# A helical minibinder for a DUF1801 protein

The target is a DUF1801 domain-containing protein from an uncultured Roseivirga species.

Target sequence: MQPNSQQVIDFLDQAQHPLRSEIDYLRNIINNSAPELTEHIKWNAPSFMLNGDDCITFNLPPNQKTIRLVFHQGAKKKEQPSARFISDTPDWFKWATNDRAVVTFSSKEDIKSKEEQIITLIKEWVSKN

The binder is a helical protein of 63 residues.

Starting sequence: ETIQDRYIKFLVKNADKEVQKGPDSISEYLRYAKIVLDEENFKKFKEKLEKKYGPEEVKEYLQ

Predicted starting complex, target first:
Amino acid sequence: MQPNSQQVIDFLDQAQHPLRSEIDYLRNIINNSAPELTEHIKWNAPSFMLNGDDCITFNLPPNQKTIRLVFHQGAKKKEQPSARFISDTPDWFKWATNDRAVVTFSSKEDIKSKEEQIITLIKEWVSKN
Amino acid sequence: ETIQDRYIKFLVKNADKEVQKGPDSISEYLRYAKIVLDEENFKKFKEKLEKKYGPEEVKEYLQ
């Protein structure tokens, strides 16, 4: 986890994304909520691994106006669960499949308004992986 | 040429890297691409991959 943070910092320094402070704010939330995760760069964005398999990955759309977090189960899971992987999720936690969901943020205020719920979702997602 | 068309080309270039890592890597990446692209743009992305790798190979990766 900690050794790969410099890789992510270097990547973000070079990327010069206009929402860099928002990206860092979310990275801090994830790292504090689930310290067992290891951070690295995957698919040109910060990504968080549990036991060598990614489960939370940033998506940085090219218009650079939003930041997305993709909750997923990485490469190991091949069969779709019969029900949503976690329950009682807010309507902005957009399910794509039973084991993949996307959250979109447009500002730091947007992140802060969702912060307590995001912390809970991260902890639940990671605990069930 | 739109911003989305450039993004699709970028995603195809990344798919090439994942193919080289092996079938689990490209399959994981395609599931990600399907989530982050809307249906229309995923179809364009898939068509570009099919032209490059063949429809049967892409079908296998998407399983």
């Amino acid at each position: 986890m900690q050794p790969n943070s410099q890789q992510v910092i270097d990547f973000l320094d070079q990327a010069q994304h206009p929402l860099r402070s928002e990206i860092d704010y979310l990275r801090n939330i994830i790292n504090n909520s689930a310290p067992e995760l290891t951070e690295h760069i995957k698919w040109n964005a910060p990504s968080f691994m549990l036991n060598g398999d990614d489960c939370i990955t940033f998506n940085l759309p090219p218009n650079q106006k939003t930041i997305r977090l993709v909750f997923h189960q990485g490469a190991k899971k091949k069969e779709q669960p019969s029900a949503r992987f976690i329950s009682d999720t807010p309507d902005w936690f957009k399910w794509a499949t039973n084991d993949r969901a996307v959250v979109t943020f447009s500002s730091k205020e947007d992140i802060k308004s969702k912060e307590e719920q995001i912390i809970t979702l991260i902890k639940e997602w990671v605990s069930k992986n | 040429e739109t911003i989305q068309d450039r993004y699709i080309k970028f995603l195809v270039k990344n798919a090439d890297k994942e193919v080289q890592k092996g079938p689990d890597s490209i399959s994981e990446y395609l599931r990600y691409a399907k989530i982050v692209l809307d249906e229309e743009n995923f179809k364009k992305f898939k068509e570009k991959l099919e032209k490059k790798y063949g429809p049967e190979e892409v079908k296998e990766y998407l399983q």

The target's site combines strand residues, including K42, T57, N59, R68, V70, A96, R100 and V102, with loops bearing W43, N44, P62, G74, A75 and K78. The starting binder meets it with I3, Y7 and F10 from helix 1 and E28, Y29, R31, Y32, I35 and V36 from helix 2.

All structures and binding changes here come from a model's assessment of each variant's interface, not from measurement.

## Round 1: F10→M, S25→E and Y29→M

With F10→M, S25→E and Y29→M, the predicted binding outlook is much better than at the start. Flexible methionines take over the packing of two aromatic rings, M10 against target N44 and M29 against target W43. E25 grazes target A75, where serine had no stable contact.

Elsewhere, binder N14 and E18 gain contacts with target W43, and binder D24 with target A75. Binder E28 loses its salt bridge to target K42 and its packing on W43, but escapes the like charge of target D54. The helices may settle better around the loops, though no single substitution can be credited. All three are kept in the current lead.

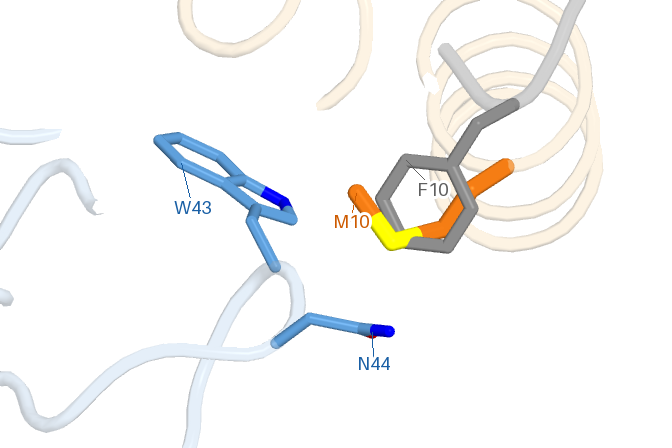
F10→M beside target W43 and N44, with the old side chain gray, the new one orange and target residues blue. Throughout, dashed lines are the polar contacts of just the one model drawn; the discussion ignores those that don't recur across predictions.

## Round 2: E28→N

Bearing E28→N, the binder is predicted to bind more strongly. The glutamate in helix 2 forms a hydrogen bond to target H72 and a salt bridge to target R100. Asparagine trades these for a hydrogen bond to R100 and stays against target G74 and A75, while binder N14 gains a hydrogen bond to target N44. A compact, neutral amide seems to suit this loop. The variant becomes the current lead.

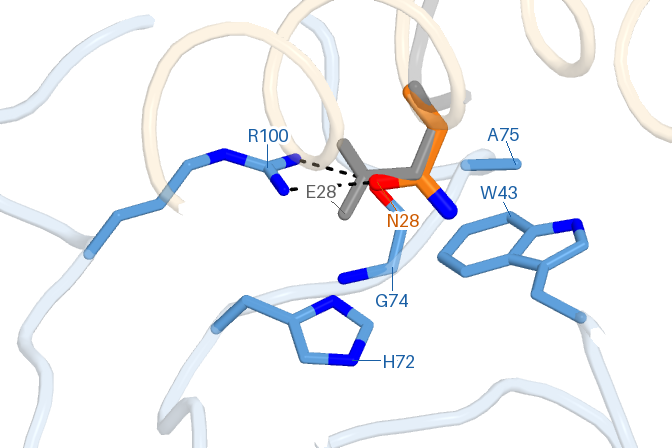
E28→N with target W43, H72, G74, A75 and R100.

## Round 3: R31→K

The model estimates that R31→K greatly diminishes binding. Binder R31 lies against target R100 despite their like charges, whereas the lysine variant cannot be placed reliably. Flat guanidinium groups can stack on one another, which may be what lysine fails to reproduce. The lead keeps R31.

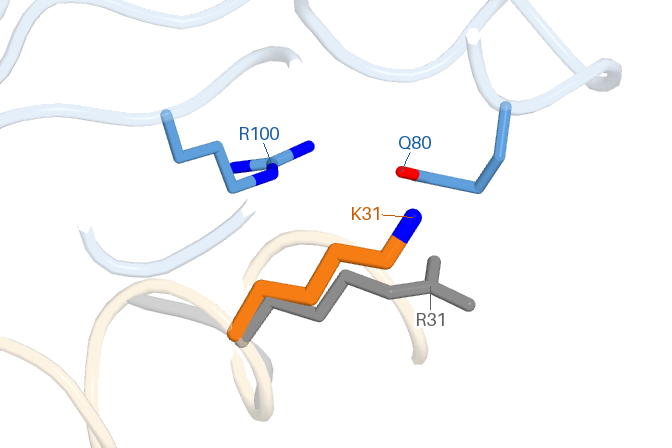
R31→K, superimposed, with target Q80 and R100.

## Round 4: N28→M

With N28→M, the binder is expected to hold the target far less firmly. No dependable pose emerges. Methionine is longer and lacks the amide that bonds to target R100, so it probably fits poorly beside target G74 and A75. N28 stays.

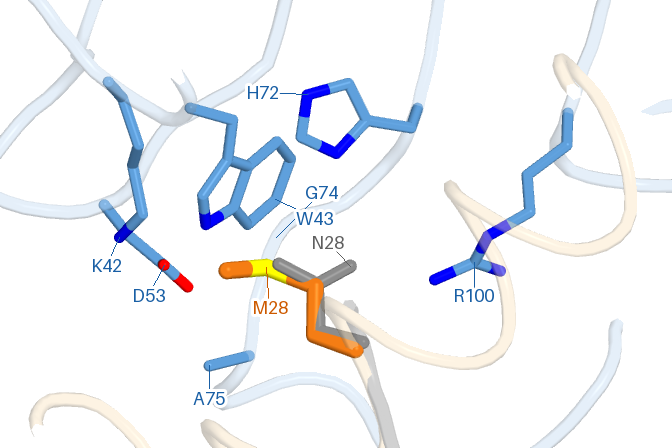
N28→M with target K42, W43, D53, H72, G74, A75 and R100.

## Round 5: L37→M, K43→E and K44→I

Together, L37→M, K43→E and K44→I are likely a major setback. Binder position 37 is in a loop and positions 43 and 44 are in helix 3, none with a lasting target contact before or after. The contacts do not explain the result, and the set is dropped.

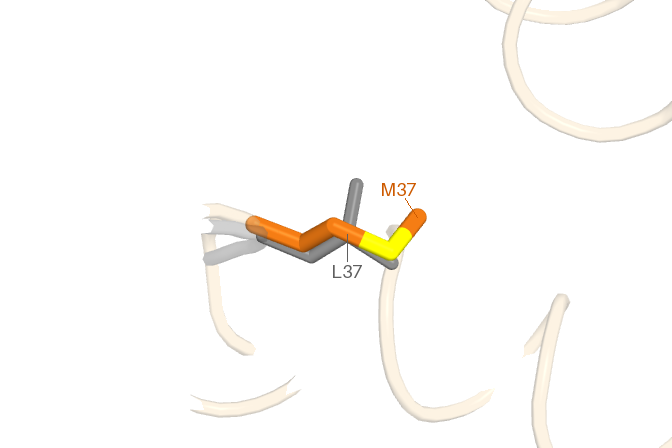
L37→M, with no target residue near enough to draw.

## Round 6: Q20→K

In the Q20→K variant, the modelled interaction is essentially preserved. Neither side chain engages the target from this helix 1 position, so exchanging one long polar residue for another plausibly matters little. The current lead retains Q20.

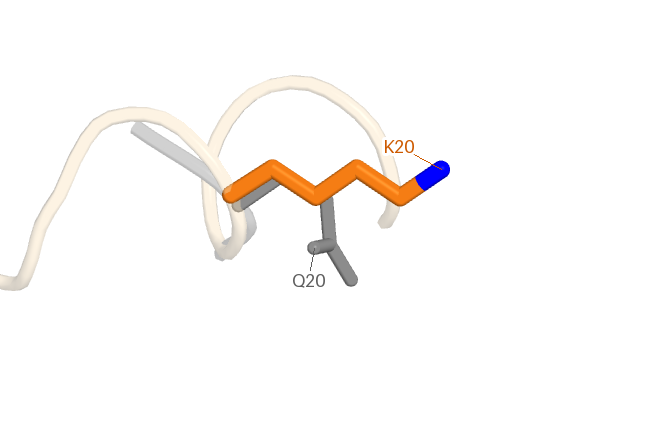
Q20→K, with no target residue in drawing range.

## Round 7: K13→N, R31→K and L37→M

For K13→N, R31→K and L37→M, the computed outlook is strongly negative. The binder's placement becomes uncertain. Of the replaced residues, only R31 touches the target, at R100. R31→K is damaging alone and could account for the loss, leaving the other effects unknown. None is adopted.

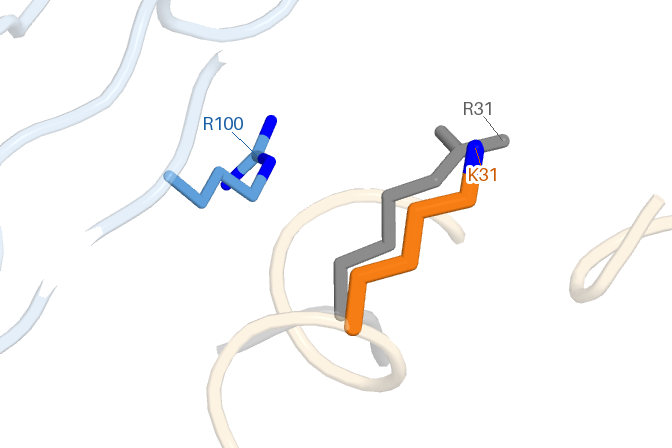
R31→K, superimposed, with target R100.

## Round 8: I3→V, N28→K and M29→F

Carrying I3→V, N28→K and M29→F, the binder is predicted to bind much less strongly. V3 still meets target P62, and F29 still meets target W43. K28, however, leaves target G74, A75 and R100 to lie against W43 and bond to the backbone of target D54. Repulsion from R100 may redirect the lysine, but its effect is not isolated. The lead is unchanged.

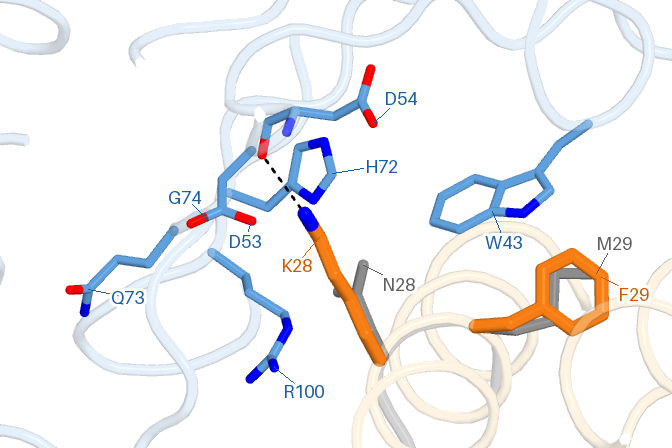
N28→K and M29→F with target W43, D53, D54, H72, Q73, G74 and R100.

## Round 9: L30→V

By the model's estimate, L30→V sharply reduces binding. Neither residue has a steady target contact, yet the binder docks differently. Valine is smaller and less favorable in helices, so it may disturb how helix 2 is presented. L30 stays.

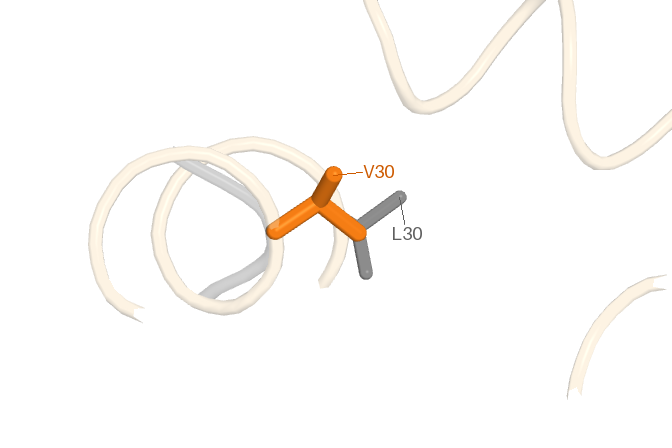
L30→V, superimposed, with no target residue near enough to draw.

## Round 10: Q4→I, N14→S and I35→R

With Q4→I, N14→S and I35→R, the predicted hold is far looser. The variant has no trustworthy pose. In the lead, Q4 only brushes target P62, but N14 engages target W43 and N44, and I35 rests on target A96, R100 and V102. Arginine would bring positive charge to a largely nonpolar patch beside R100, and serine may be too short to replace N14. Either could contribute, and the set is discarded.

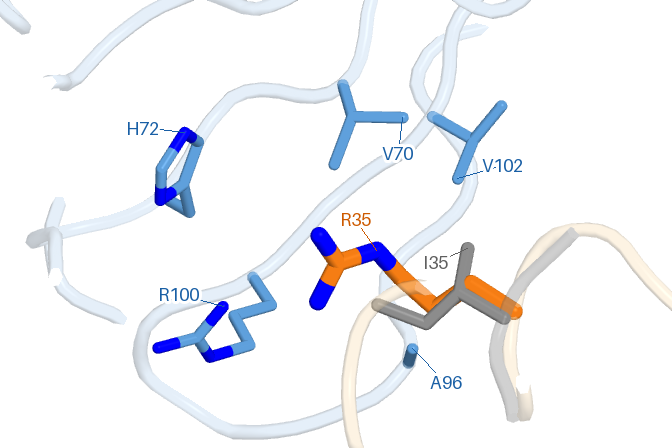
I35→R, superimposed, with target V70, H72, A96, R100 and V102.

## Round 11: L11→M

L11→M is likely a large step backward. The model cannot settle on a complex, although L11 in helix 1 has no persistent target contact. Interface contacts offer no explanation, though the binder's own packing may be involved. Leucine is retained.

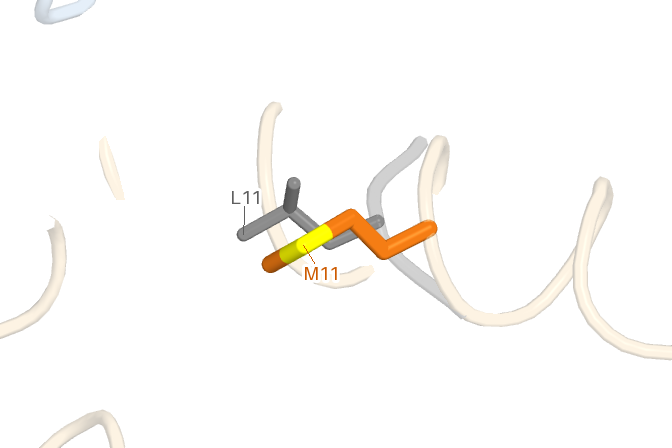
L11→M, superimposed, with no target residue in drawing range.

## Round 12: M10→A

In the M10→A variant, the computed interaction is greatly weakened. Alanine no longer reaches target N44, and the pose shifts. Binder N14 loses its hydrogen bond to N44, binder Y32 its bond to the target F58 backbone, and binder I35 its contact with target V102. Bulk at position 10 appears to brace both helices against the site, and M10 stays.

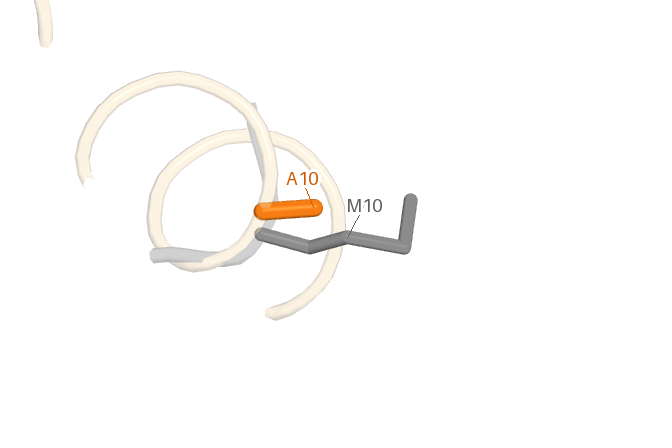
M10→A, superimposed, with no target residue close enough to show.

## Round 13: D24→N

The predicted outlook for D24→N is very unfavorable. Binder D24 touches target A75 and forms a salt bridge with target K78. Asparagine has a similar shape but no charge, and it merely skims target P62 in a different binding arrangement. The ion pair probably helps locate helix 2. The lead keeps D24.

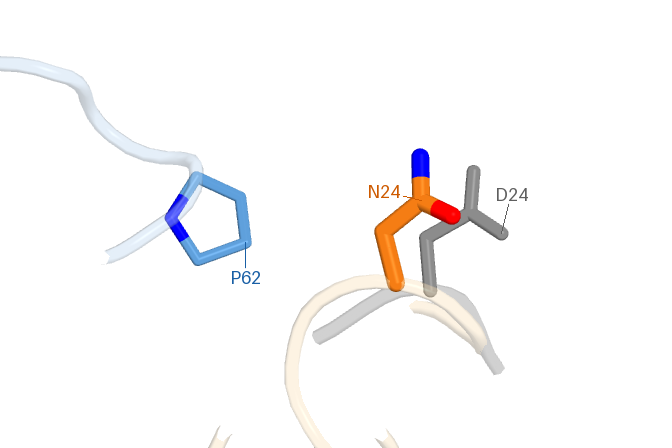
D24→N, superimposed, with target P62.

## Round 14: I8→V, N28→D and E57→G

Bearing I8→V, N28→D and E57→G, the binder is expected to bind far more weakly. Yet D28 forms salt bridges to target K42 and R100 and lies against target W43, G74 and A75. Binder E18 and R31 also gain contacts, while E25 loses target A75.

These contacts do not account for the decline. Binder positions 8 and 57 lie off the interface, but valine in helix 1 and glycine in helix 4 could loosen the fold, or a charge at 28 could be costly to desolvate. None is carried forward.

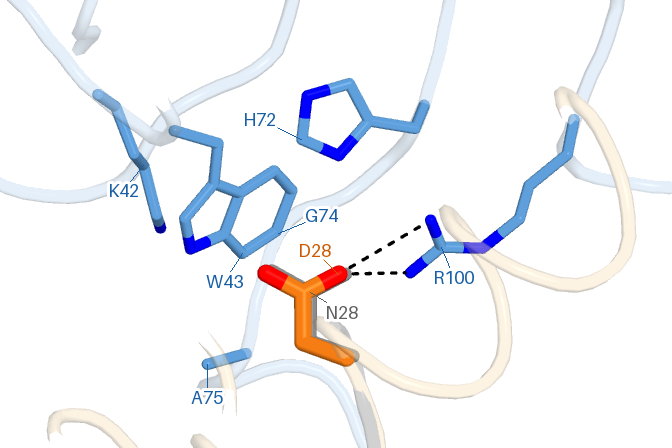
N28→D with target K42, W43, H72, G74, A75 and R100.

## Round 15: Y7→R

The model estimates that Y7→R severely diminishes binding. From helix 1, Y7 hydrogen-bonds to target N59 and packs against target P62. The arginine variant has no reliable pose, perhaps because a flexible, charged chain cannot do both jobs. Y7 is kept.

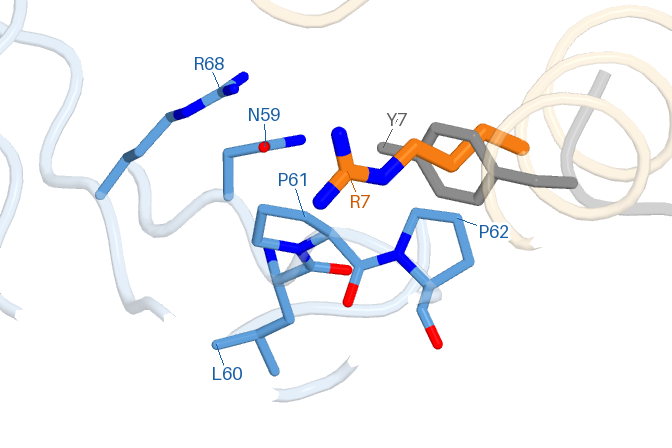
Y7→R, superimposed, with target N59, L60, P61, P62 and R68.

## Round 16: Y32→K

With Y32→K, the modelled binder holds the target much less firmly. Binder Y32 nestles among target W43, T57, N59 and V70, with hydrogen bonds to N59 and the F58 backbone. With lysine the docking is uncertain, presumably for want of the broad ring and its hydroxyl. Y32 remains.

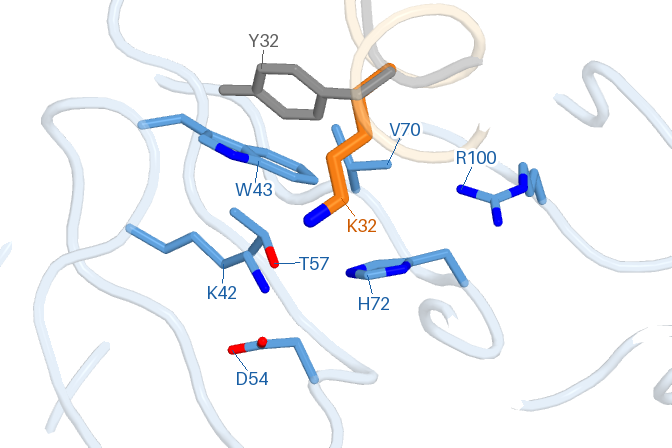
Y32→K, superimposed, with target K42, W43, D54, T57, V70, H72 and R100.

## Round 17: D24→V, R31→E and Y32→F

The combination of D24→V, R31→E and Y32→F is likely a serious setback. The binder adopts another pose, with V24 on target P62 and F32 against target N59, R68, V70 and V102. E31 meets target W43 instead of pairing with R100. The salt bridge to target K78 and the tyrosine's hydrogen bonds vanish together, so blame cannot be apportioned. The current lead stands.

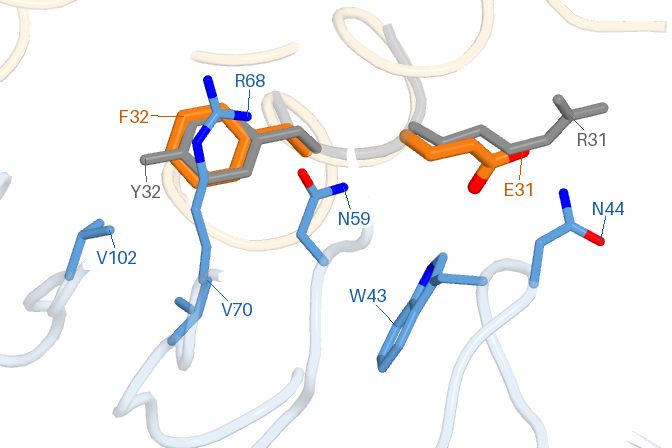
Y32→F and R31→E, superimposed, with target W43, N44, N59, R68, V70 and V102.

## Round 18: Y7→F

In the Y7→F variant, the predicted interaction is much weaker. Phenylalanine retains a ring that could cover target P62, yet no convincing pose results. Only the hydroxyl is removed, which suggests that the hydrogen bond to target N59 matters. Tyrosine stays.

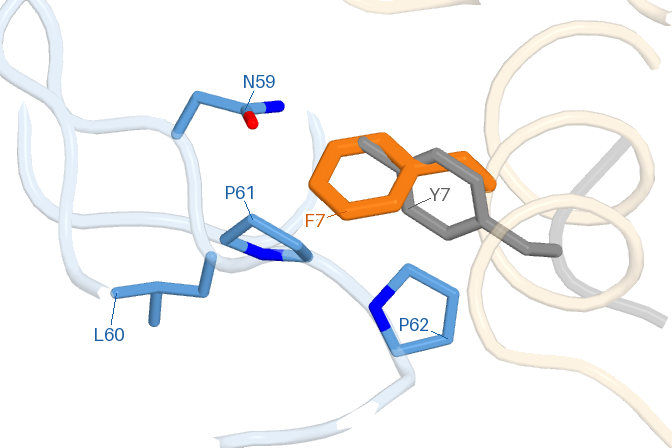
Y7→F, superimposed, with target N59, L60, P61 and P62.

## Round 19: M10→P, E18→R and D24→E

For M10→P, E18→R and D24→E, the computed outlook is far worse. The complex is poorly defined. Proline may distort helix 1 where it meets target N44, arginine cannot accept the hydrogen bond that E18 takes from target W43, and a longer acid may align poorly with target K78. These effects cannot be separated, and the set is dropped.

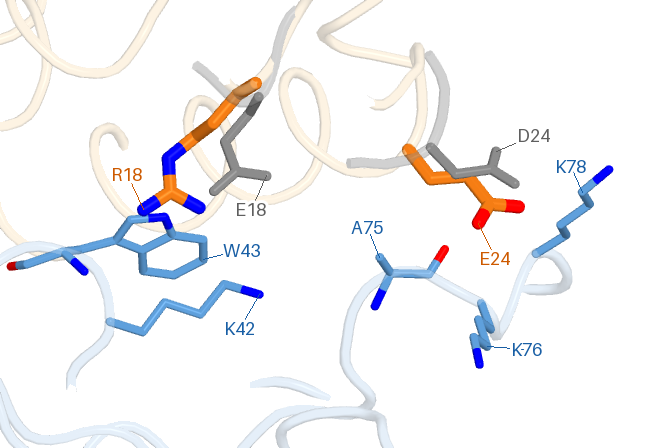
D24→E and E18→R, superimposed, with target K42, W43, A75, K76 and K78.

## What the target asks of a binder

The best design is that of round 2, carrying F10→M, S25→E, E28→N and Y29→M. It is predicted to bind far better than the start, and its interface is modelled with confidence.

Final sequence: ETIQDRYIKMLVKNADKEVQKGPDEISNMLRYAKIVLDEENFKKFKEKLEKKYGPEEVKEYLQ

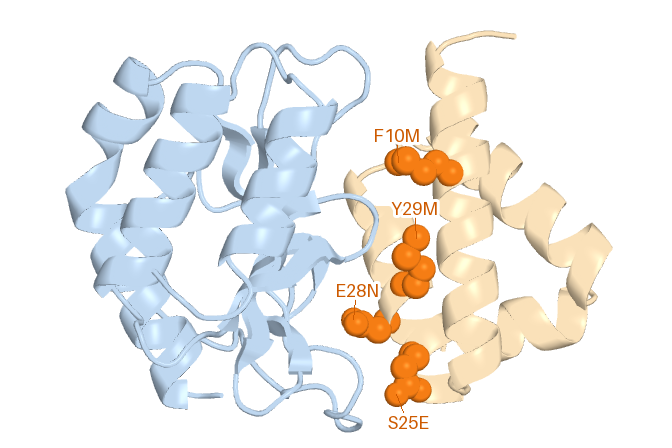
The final complex, with the target pale blue, the binder pale orange and side chains that differ from the start as orange spheres.

On binder helix 1, the predictions favor tyrosine at 7, for target N59 and P62, and a sizeable nonpolar residue at 10, for target N44. Binder N14, E18 and M29 surround target W43, although their roles are not tested singly.

On helix 2, they favor aspartate at 24 opposite target K78, a small neutral amide at 28, and arginine at 31 against target R100. Tyrosine at 32 supplies both packing and hydrogen bonds around target N59. With less direct support, a nonpolar residue at 35 suits target A96 and V102.

The predictions argue against removing the hydroxyl at 7, the bulk at 10 or the charge at 24, and against replacing either interface tyrosine with a cation. They also favor preserving binder L11 and L30, where even mild substitutions outside the contact surface carry a large computed cost.